Q: The target is a bacterial plasmid stabilization protein: MILKNVGSVPQTPIYLPEARNAVKKLPPAIKPSVKHGIERFINHPFDGKELVDELSSFRSIAIGKYRIIYMIIEKQRLIEIYFIGHRRDVYMSFKELLEKINKSPF

The starting minibinder is: QKAILKLLAKLAEGMSPEGLEVLIKAAEKMLDRERARIAAEVEEAKKKKKEDDDDELFGFVNPPSGLQALKAFIKVLKKMKKEKEAQ

Predicted structure:
Amino acid sequence: MILKNVGSVPQTPIYLPEARNAVKKLPPAIKPSVKHGIERFINHPFDGKELVDELSSFRSIAIGKYRIIYMIIEKQRLIEIYFIGHRRDVYMSFKELLEKINKSPF
Amino acid sequence: QKAILKLLAKLAEGMSPEGLEVLIKAAEKMLDRERARIAAEVEEAKKKKKEDDDDELFGFVNPPSGLQALKAFIKVLKKMKKEKEAQ
Repeated sequence: MILKNVGSVPQTPIYLPEARNAVKKLPPAIKPSVKHGIERFINHPFDGKELVDELSSFRSIAIGKYRIIYMIIEKQRLIEIYFIGHRRDVYMSFKELLEKINKSPF
Repeated sequence: QKAILKLLAKLAEGMSPEGLEVLIKAAEKMLDRERARIAAEVEEAKKKKKEDDDDELFGFVNPPSGLQALKAFIKVLKKMKKEKEAQ
């Protein structure tokens, strides 16, 4: 099959505050592999799983045992990375974060 | 910034659905401008070599401090509009 998205421009990742904090807390040995995984997925950002319910505007993608929660902003060629965490607890932790924001949205 | 958005959300409580739509469109344009500003900042940051930390490895820029607040503001306005249209 001919690749249909070969002409897509790679999108630039930006890390929102909670994702930035999560990166800083990663084990140092894992940081390069997470960075390399991010560099790969930004060329194929639509491969990530669309999330449901209160997370429905977000996607997630796996890098080893870690998960990246993000949004694709095609107009500005950005990938907004909202959270990073271990697969076991990343979705619960992000739901809790969103609940705190919704209680004090500004 | 955040305080201004709180004031606008409170004032929006008295607006018609049509007025809310105008405000939503304006806020969406502001979100687009903020995203464009961040995209430009990231590209400029790539030209600077940083010393040696997570900022360098991941290419962090100044935190997008207003982005989530603006998204939350738009969400609140859309909810208000939907509720008023149901009356």

A: All structures and the effect of every swap are inferred from computer predictions, not measured.

Q: Does binding get worse or better with the binder swaps Asp32→Asn and Ala39→Pro?

A: Neither, by the prediction, so the start remains the working design. In the binder's second helix, neutral Asn32 gives up the salt bridge to the target's Lys75, while Pro39 rests on the target's Leu78 as alanine does. That salt bridge appears dispensable.

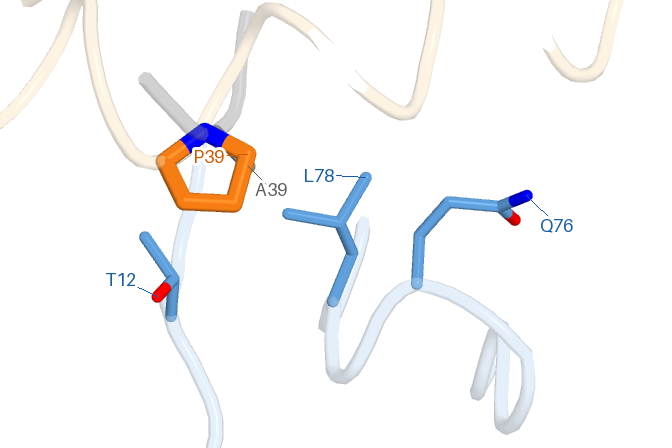
Ala39→Pro is shown with the old side chain gray, the new one orange, and target residues Thr12, Gln76 and Leu78 blue. Dashes in these pictures mark polar contacts in a single prediction; only those that persist from model to model count as bonds in the text.

Q: How do Asp32→Glu and Ala72→Leu alter the interaction?

A: They leave the predicted interaction about the same. Glu32 keeps the salt bridge to the target's Lys75. In the third helix, Leu72 reaches beyond the target's Pro105 to its Ile101 and Phe106, with no evident benefit.

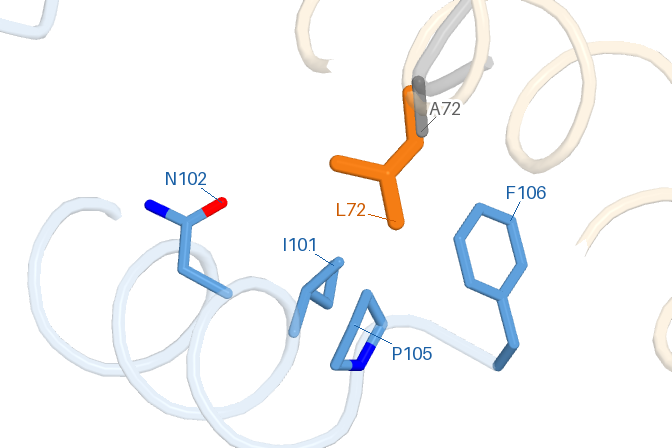
Ala72→Leu is shown with target residues Ile101, Pro105 and Phe106.

Q: Is binding gained or reduced with Arg35→Lys and Ala36→Ser?

A: Reduced, in the prediction, and the mutant cannot be placed reliably. The binder's Arg35 lies against the target's Ile73 and Gln76 and forms a salt bridge with its Glu80, whereas Ala36 only grazes the target. Lysine keeps the charge but may miss arginine's reach and flat tip, though neither swap is isolated.

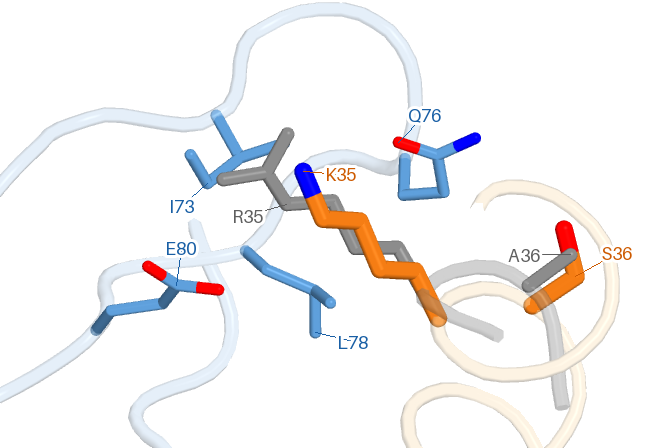
Arg35→Lys and Ala36→Ser are shown with target residues Ile73, Gln76 and Glu80.

Q: Is binding worse or better with Arg35→His, Val42→Ile and Phe73→Ala?

A: Worse, the prediction says, with no dependable pose. Histidine probably cannot reproduce arginine's salt bridge, and Ala73 removes a ring from the target's Phe106. Enlarging Val42, which touches the target's Thr12, could also contribute.

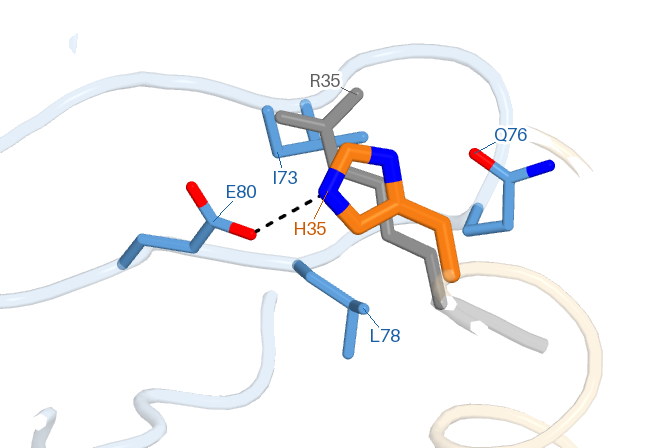
Arg35→His is shown with target residues Ile73, Gln76 and Glu80.

Q: What do Lys6→Arg, Asp54→Asn and Phe73→Trp do to the interaction?

A: The modelled interaction is about as strong as before. Arg6, in the first helix, loses contact with the target's Phe106, while Trp73 keeps it. In the binder's loop, Asn54 loses the salt bridge to the target's Lys31, suggesting that this charge pair is also expendable.

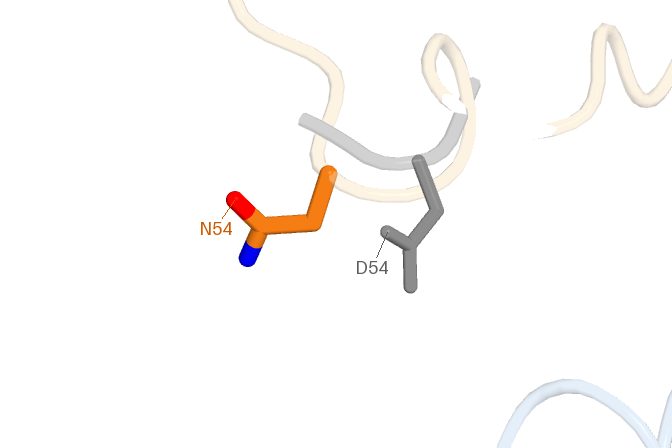
Asp54→Asn is shown with the old binder laid onto the new pose and no target residue near enough to draw.

Q: Is binding gained or reduced with Lys2→Ala and Arg35→Ile?

A: Predicted binding is reduced, and the mutant's placement is uncertain. Ala2 shortens a side chain that touches the target's Phe106, and Ile35 has no polar group for the target's Glu80. Position 35 is the recurring suspect.

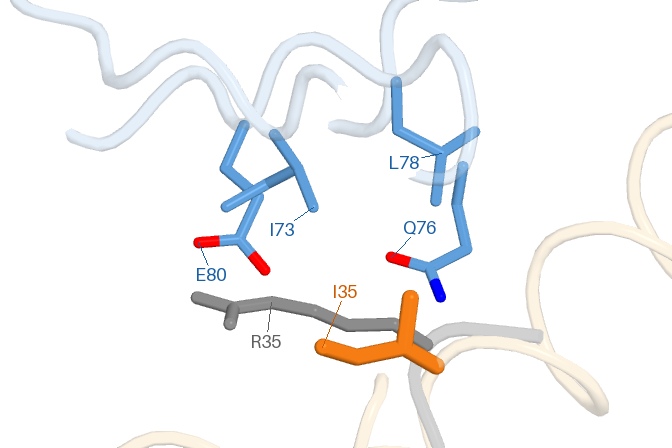
Arg35→Ile is shown with target residues Ile73, Leu78 and Glu80.

Q: Does the mutant with Val42→Ile and Phe58→Tyr bind worse or better?

A: Neither, as computed. Ile42 still touches the target's Thr12. The binder's Phe58 nestles among the target's Tyr15, Val23, Lys31, Val34, Lys35 and Ile38, of which tyrosine keeps only Val23. Its hydroxyl may suit that greasy patch poorly, but the contacts do not explain why the loss costs so little.

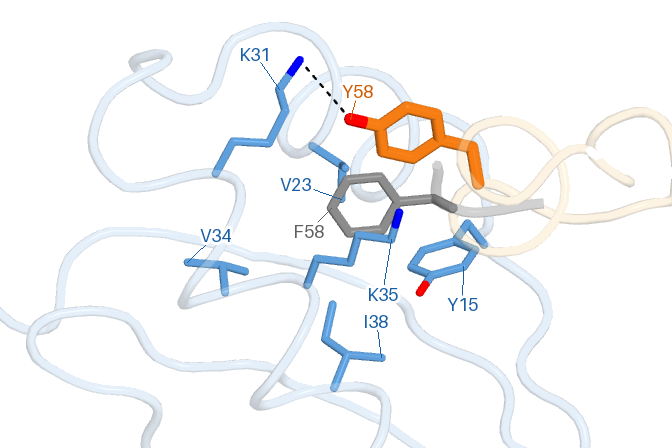
Phe58→Tyr is shown with target residues Tyr15, Val23, Val34 and Ile38.

Q: How do Arg35→Tyr and Ala72→Asn alter the interaction?

A: They leave it essentially unaltered in the prediction. Tyr35 covers the target's Ile73, Gln76 and Leu78 and hydrogen-bonds to its Glu80, plausibly imitating arginine's flat surface and polar tip. Asn72 adds a hydrogen bond to the backbone of the target's Pro105, which could mask a cost at position 35.

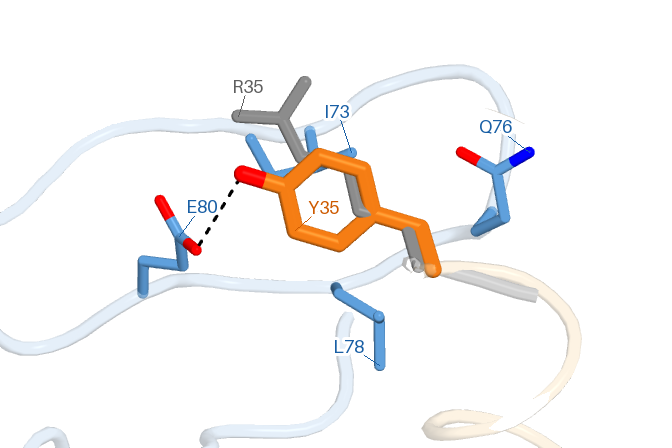
Arg35→Tyr is shown with target residues Ile73, Gln76, Leu78 and Glu80.

Q: Is binding gained or reduced with Lys2→Tyr and Val61→Glu?

A: Neither; predicted binding holds level. Tyr2 touches the target's Phe106 as lysine does. Binder position 61 hydrogen-bonds to the target's Arg20 through its own backbone, which probably explains why a different side chain is tolerated.

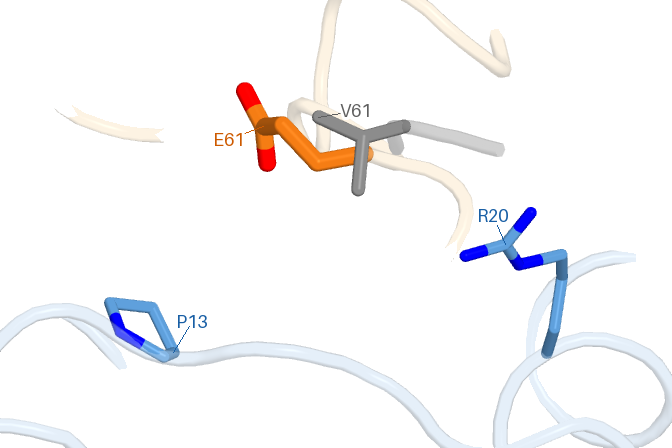
Val61→Glu is shown with target residues Pro13 and Arg20.

Q: Does binding get worse or better with Arg35→Thr and Ala39→Phe?

A: Far worse, by the prediction, and no trustworthy pose emerges. Threonine is probably too short to reach the target's Glu80, and phenylalanine may crowd the spot where Ala39 meets the target's Leu78.

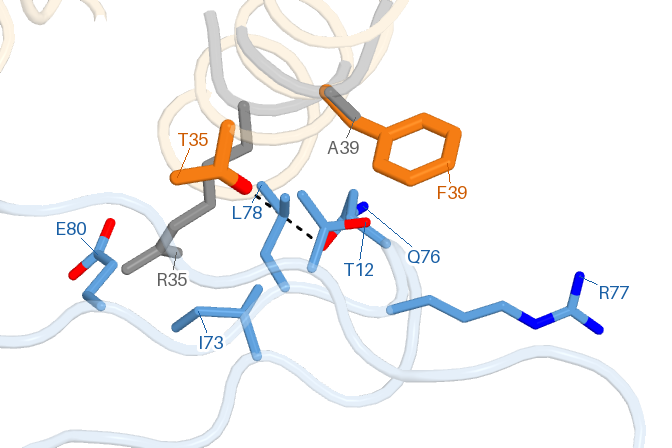
Arg35→Thr and Ala39→Phe are shown with target residues Ile73, Leu78 and Glu80.

Q: How does the interaction change with Pro64→Ala and Ala72→Asn?

A: The predicted interaction is enhanced, and this mutant becomes the working design. Ala64 keeps the loop's contact with the target's Leu16. Asn72 again bonds to the backbone of the target's Pro105, and the binder's Lys75 gains a hydrogen bond to the target's Asn102. These bonds may help, as may freeing the loop from proline, but neither swap can claim the credit alone.

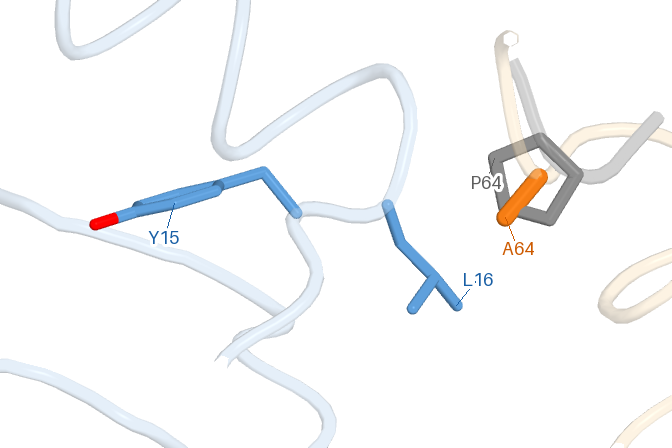
Pro64→Ala is shown with target residues Tyr15 and Leu16.

Q: Is binding gained or reduced on adding Glu43→Arg and Phe58→Tyr?

A: Gained, as modelled, and both swaps join the working design. Unlike Glu43, which has no lasting contact, Arg43 hydrogen-bonds to the target's Thr12 and the backbone of its Gln76 and Arg77, despite the latter's positive charge.

The loop also rearranges. Tyr58 moves to the target's Pro13, and the binder's Gly59 and Val61 pair backbone to backbone with the target's Tyr15, while salt bridges to the target's Lys31 and Arg20 disappear. Since Phe58→Tyr brings no gain in the earlier mutant, any benefit from it may depend on context.

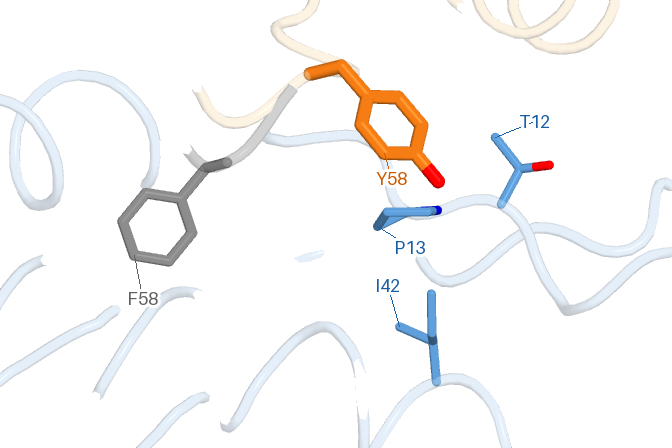
Phe58→Tyr is shown with target residues Thr12, Pro13 and Ile42, with the old binder laid onto the new pose.

Q: Is binding worse or better with Arg35→Asn and Arg43→Ser?

A: It is predicted to be far worse, with no reliable placement. Both binder arginines give way to short side chains, probably removing the salt bridge to the target's Glu80 and the hydrogen bonds from position 43 at once.

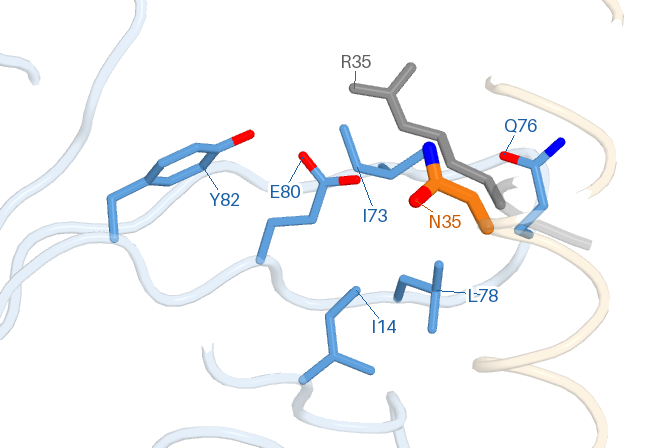
Arg35→Asn is shown with target residues Ile73, Leu78 and Glu80, with the mutant laid onto the earlier design's pose.

Q: How do Leu5→Ile, Lys71→Glu and Asn72→Gly alter the interaction?

A: The computed interaction is diminished. In the working design, Lys71 forms a salt bridge with the target's Glu80. Glu71 puts a like charge there, although it keeps the hydrogen bond to the target's Tyr82. Ile5 and Gly72 also lose hold of the target's Phe106 and Pro105 respectively, so repulsion is only one possible cause.

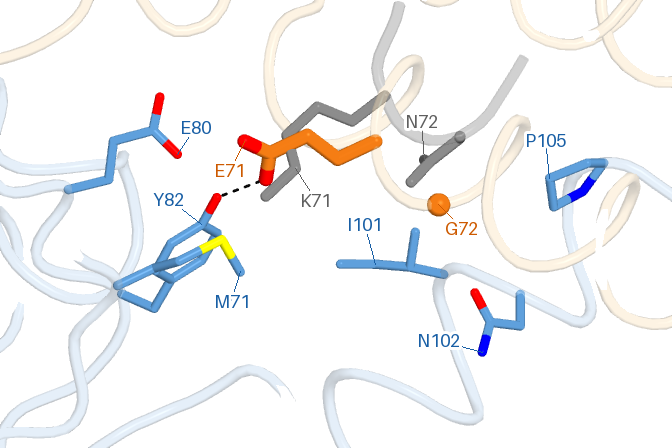
Lys71→Glu and Asn72→Gly are shown with target residues Glu80, Tyr82 and Pro105.

Q: Is binding gained or reduced with Arg35→Phe and Lys75→Tyr?

A: Reduced, according to the prediction. Phe35 spreads over the target's Ile14, Ile73 and Leu78 but offers its Glu80 neither a charge nor a hydrogen bond. Tyr75 loses the bond to the target's Asn102. Packing apparently does not make up for these polar links.

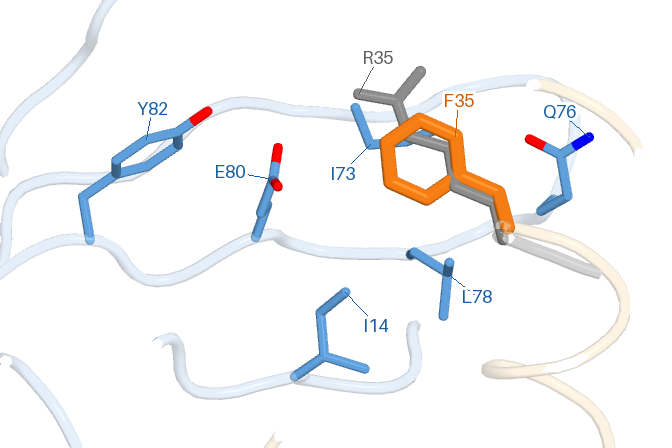
Arg35→Phe is shown with target residues Ile14, Ile73, Leu78 and Glu80.

Q: Does binding get worse or better with Ala36→Asp, Lys47→Ala and Leu57→Tyr?

A: Better, the prediction says, and all three enter the working design. Leu57 touches the target's Val23 and Lys35. Tyrosine keeps both, adds the target's Tyr15 and Lys31, and hydrogen-bonds to the backbone of both lysines, so ring and hydroxyl each seem useful. Asp36 gains a hydrogen bond to the target's Gln76, while position 47 makes no stable contact either way. The first two positions are the likelier contributors, though their shares are unknown.

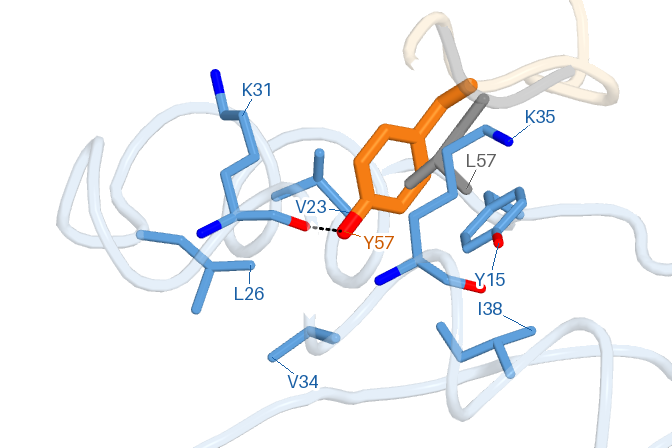
Leu57→Tyr is shown with target residues Tyr15, Val23, Lys31 and Lys35.

Q: What do Ala69→Tyr and Val76→Leu do to the interaction?

A: They leave its predicted strength about the same and are not kept. Tyr69 settles against the target's Phe106, and position 76 shifts there from the target's Pro105. The binder already contacts that ring, so more bulk may be redundant.

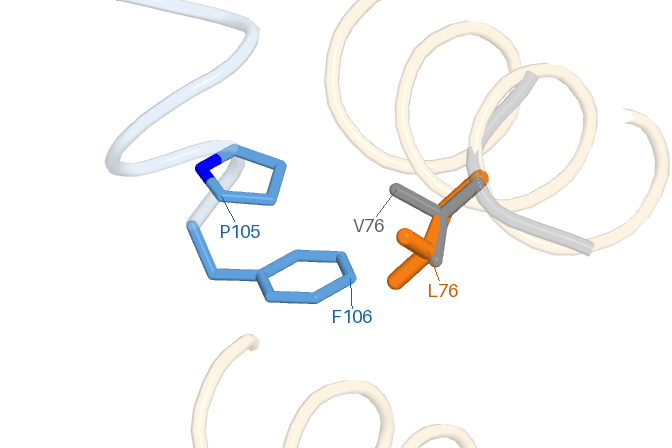
Val76→Leu is shown with target residues Pro105 and Phe106.

Q: Is binding gained or reduced with Val42→Ile and Pro63→Gln?

A: Sharply reduced, as modelled. Ile42 stays on the target's Thr12, but neighbouring Arg43 loses its hydrogen bonds to the target's Thr12, Gln76 and Arg77. Gln63 gives up only a glancing touch on the target's Arg20. Val42→Ile is tolerated in an earlier mutant lacking Arg43, so it may disturb that arginine, or losing proline may reshape the loop.

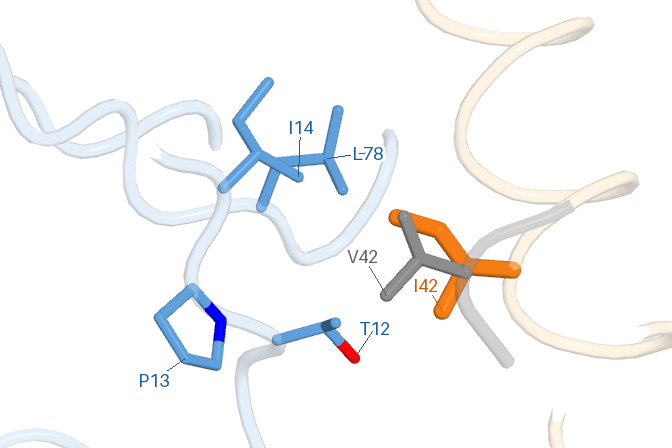
Val42→Ile is shown with target residues Thr12, Ile14 and Leu78.

Q: Which design comes out best overall?

A: The working design carrying Ala36→Asp, Glu43→Arg, Lys47→Ala, Leu57→Tyr, Phe58→Tyr, Pro64→Ala and Ala72→Asn. It is predicted to bind far better than the start, with a confidently modelled interface.

Its sequence is: QKAILKLLAKLAEGMSPEGLEVLIKAAEKMLDRERDRIAAEVREAKAKKKEDDDDEYYGFVNPASGLQALKNFIKVLKKMKKEKEAQ

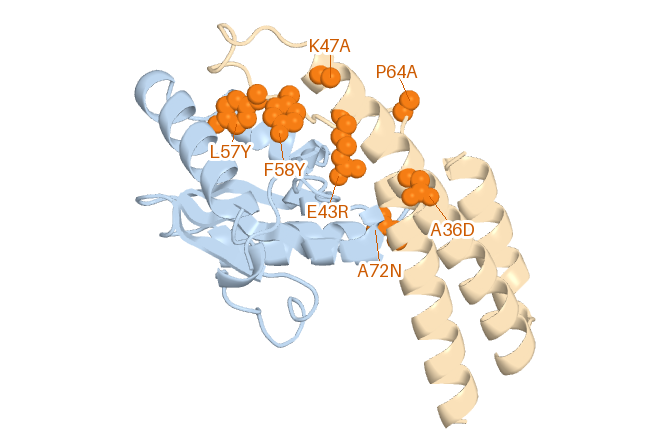
The final complex is shown with the target pale blue, the binder pale orange, and side chains that differ from the start as orange spheres.

Q: What does this target want from a binder?

A: With the caution that every swap comes in a group, the predictions favor a second helix that combines packing with polar bonds. Arg35 covers the target's Ile73 and Leu78 while pairing with its Glu80, and only the mutant with tyrosine there holds level. Asp36 bonds to the target's Gln76, and long Arg43 reaches the target's Thr12 and nearby backbone.

In the binder's loop, they favor Tyr57 against the target's Val23, Lys31 and Lys35, Tyr58 on its Pro13, and a backbone that pairs with its Tyr15. In the third helix, they favor positive Lys71 near the target's Glu80, with Asn72 and Lys75 donating hydrogen bonds to the target's Pro105 backbone and Asn102. The binder's nonpolar Leu5, Ala9 and Phe73 cover the target's Phe106, where extra bulk brings no clear gain.

They argue against short or purely nonpolar side chains at binder position 35, and even lysine is doubtful there. Also best avoided are a negative charge beside the target's Glu80, changes that dislodge the binder's Arg43, and possibly a large ring at binder position 39.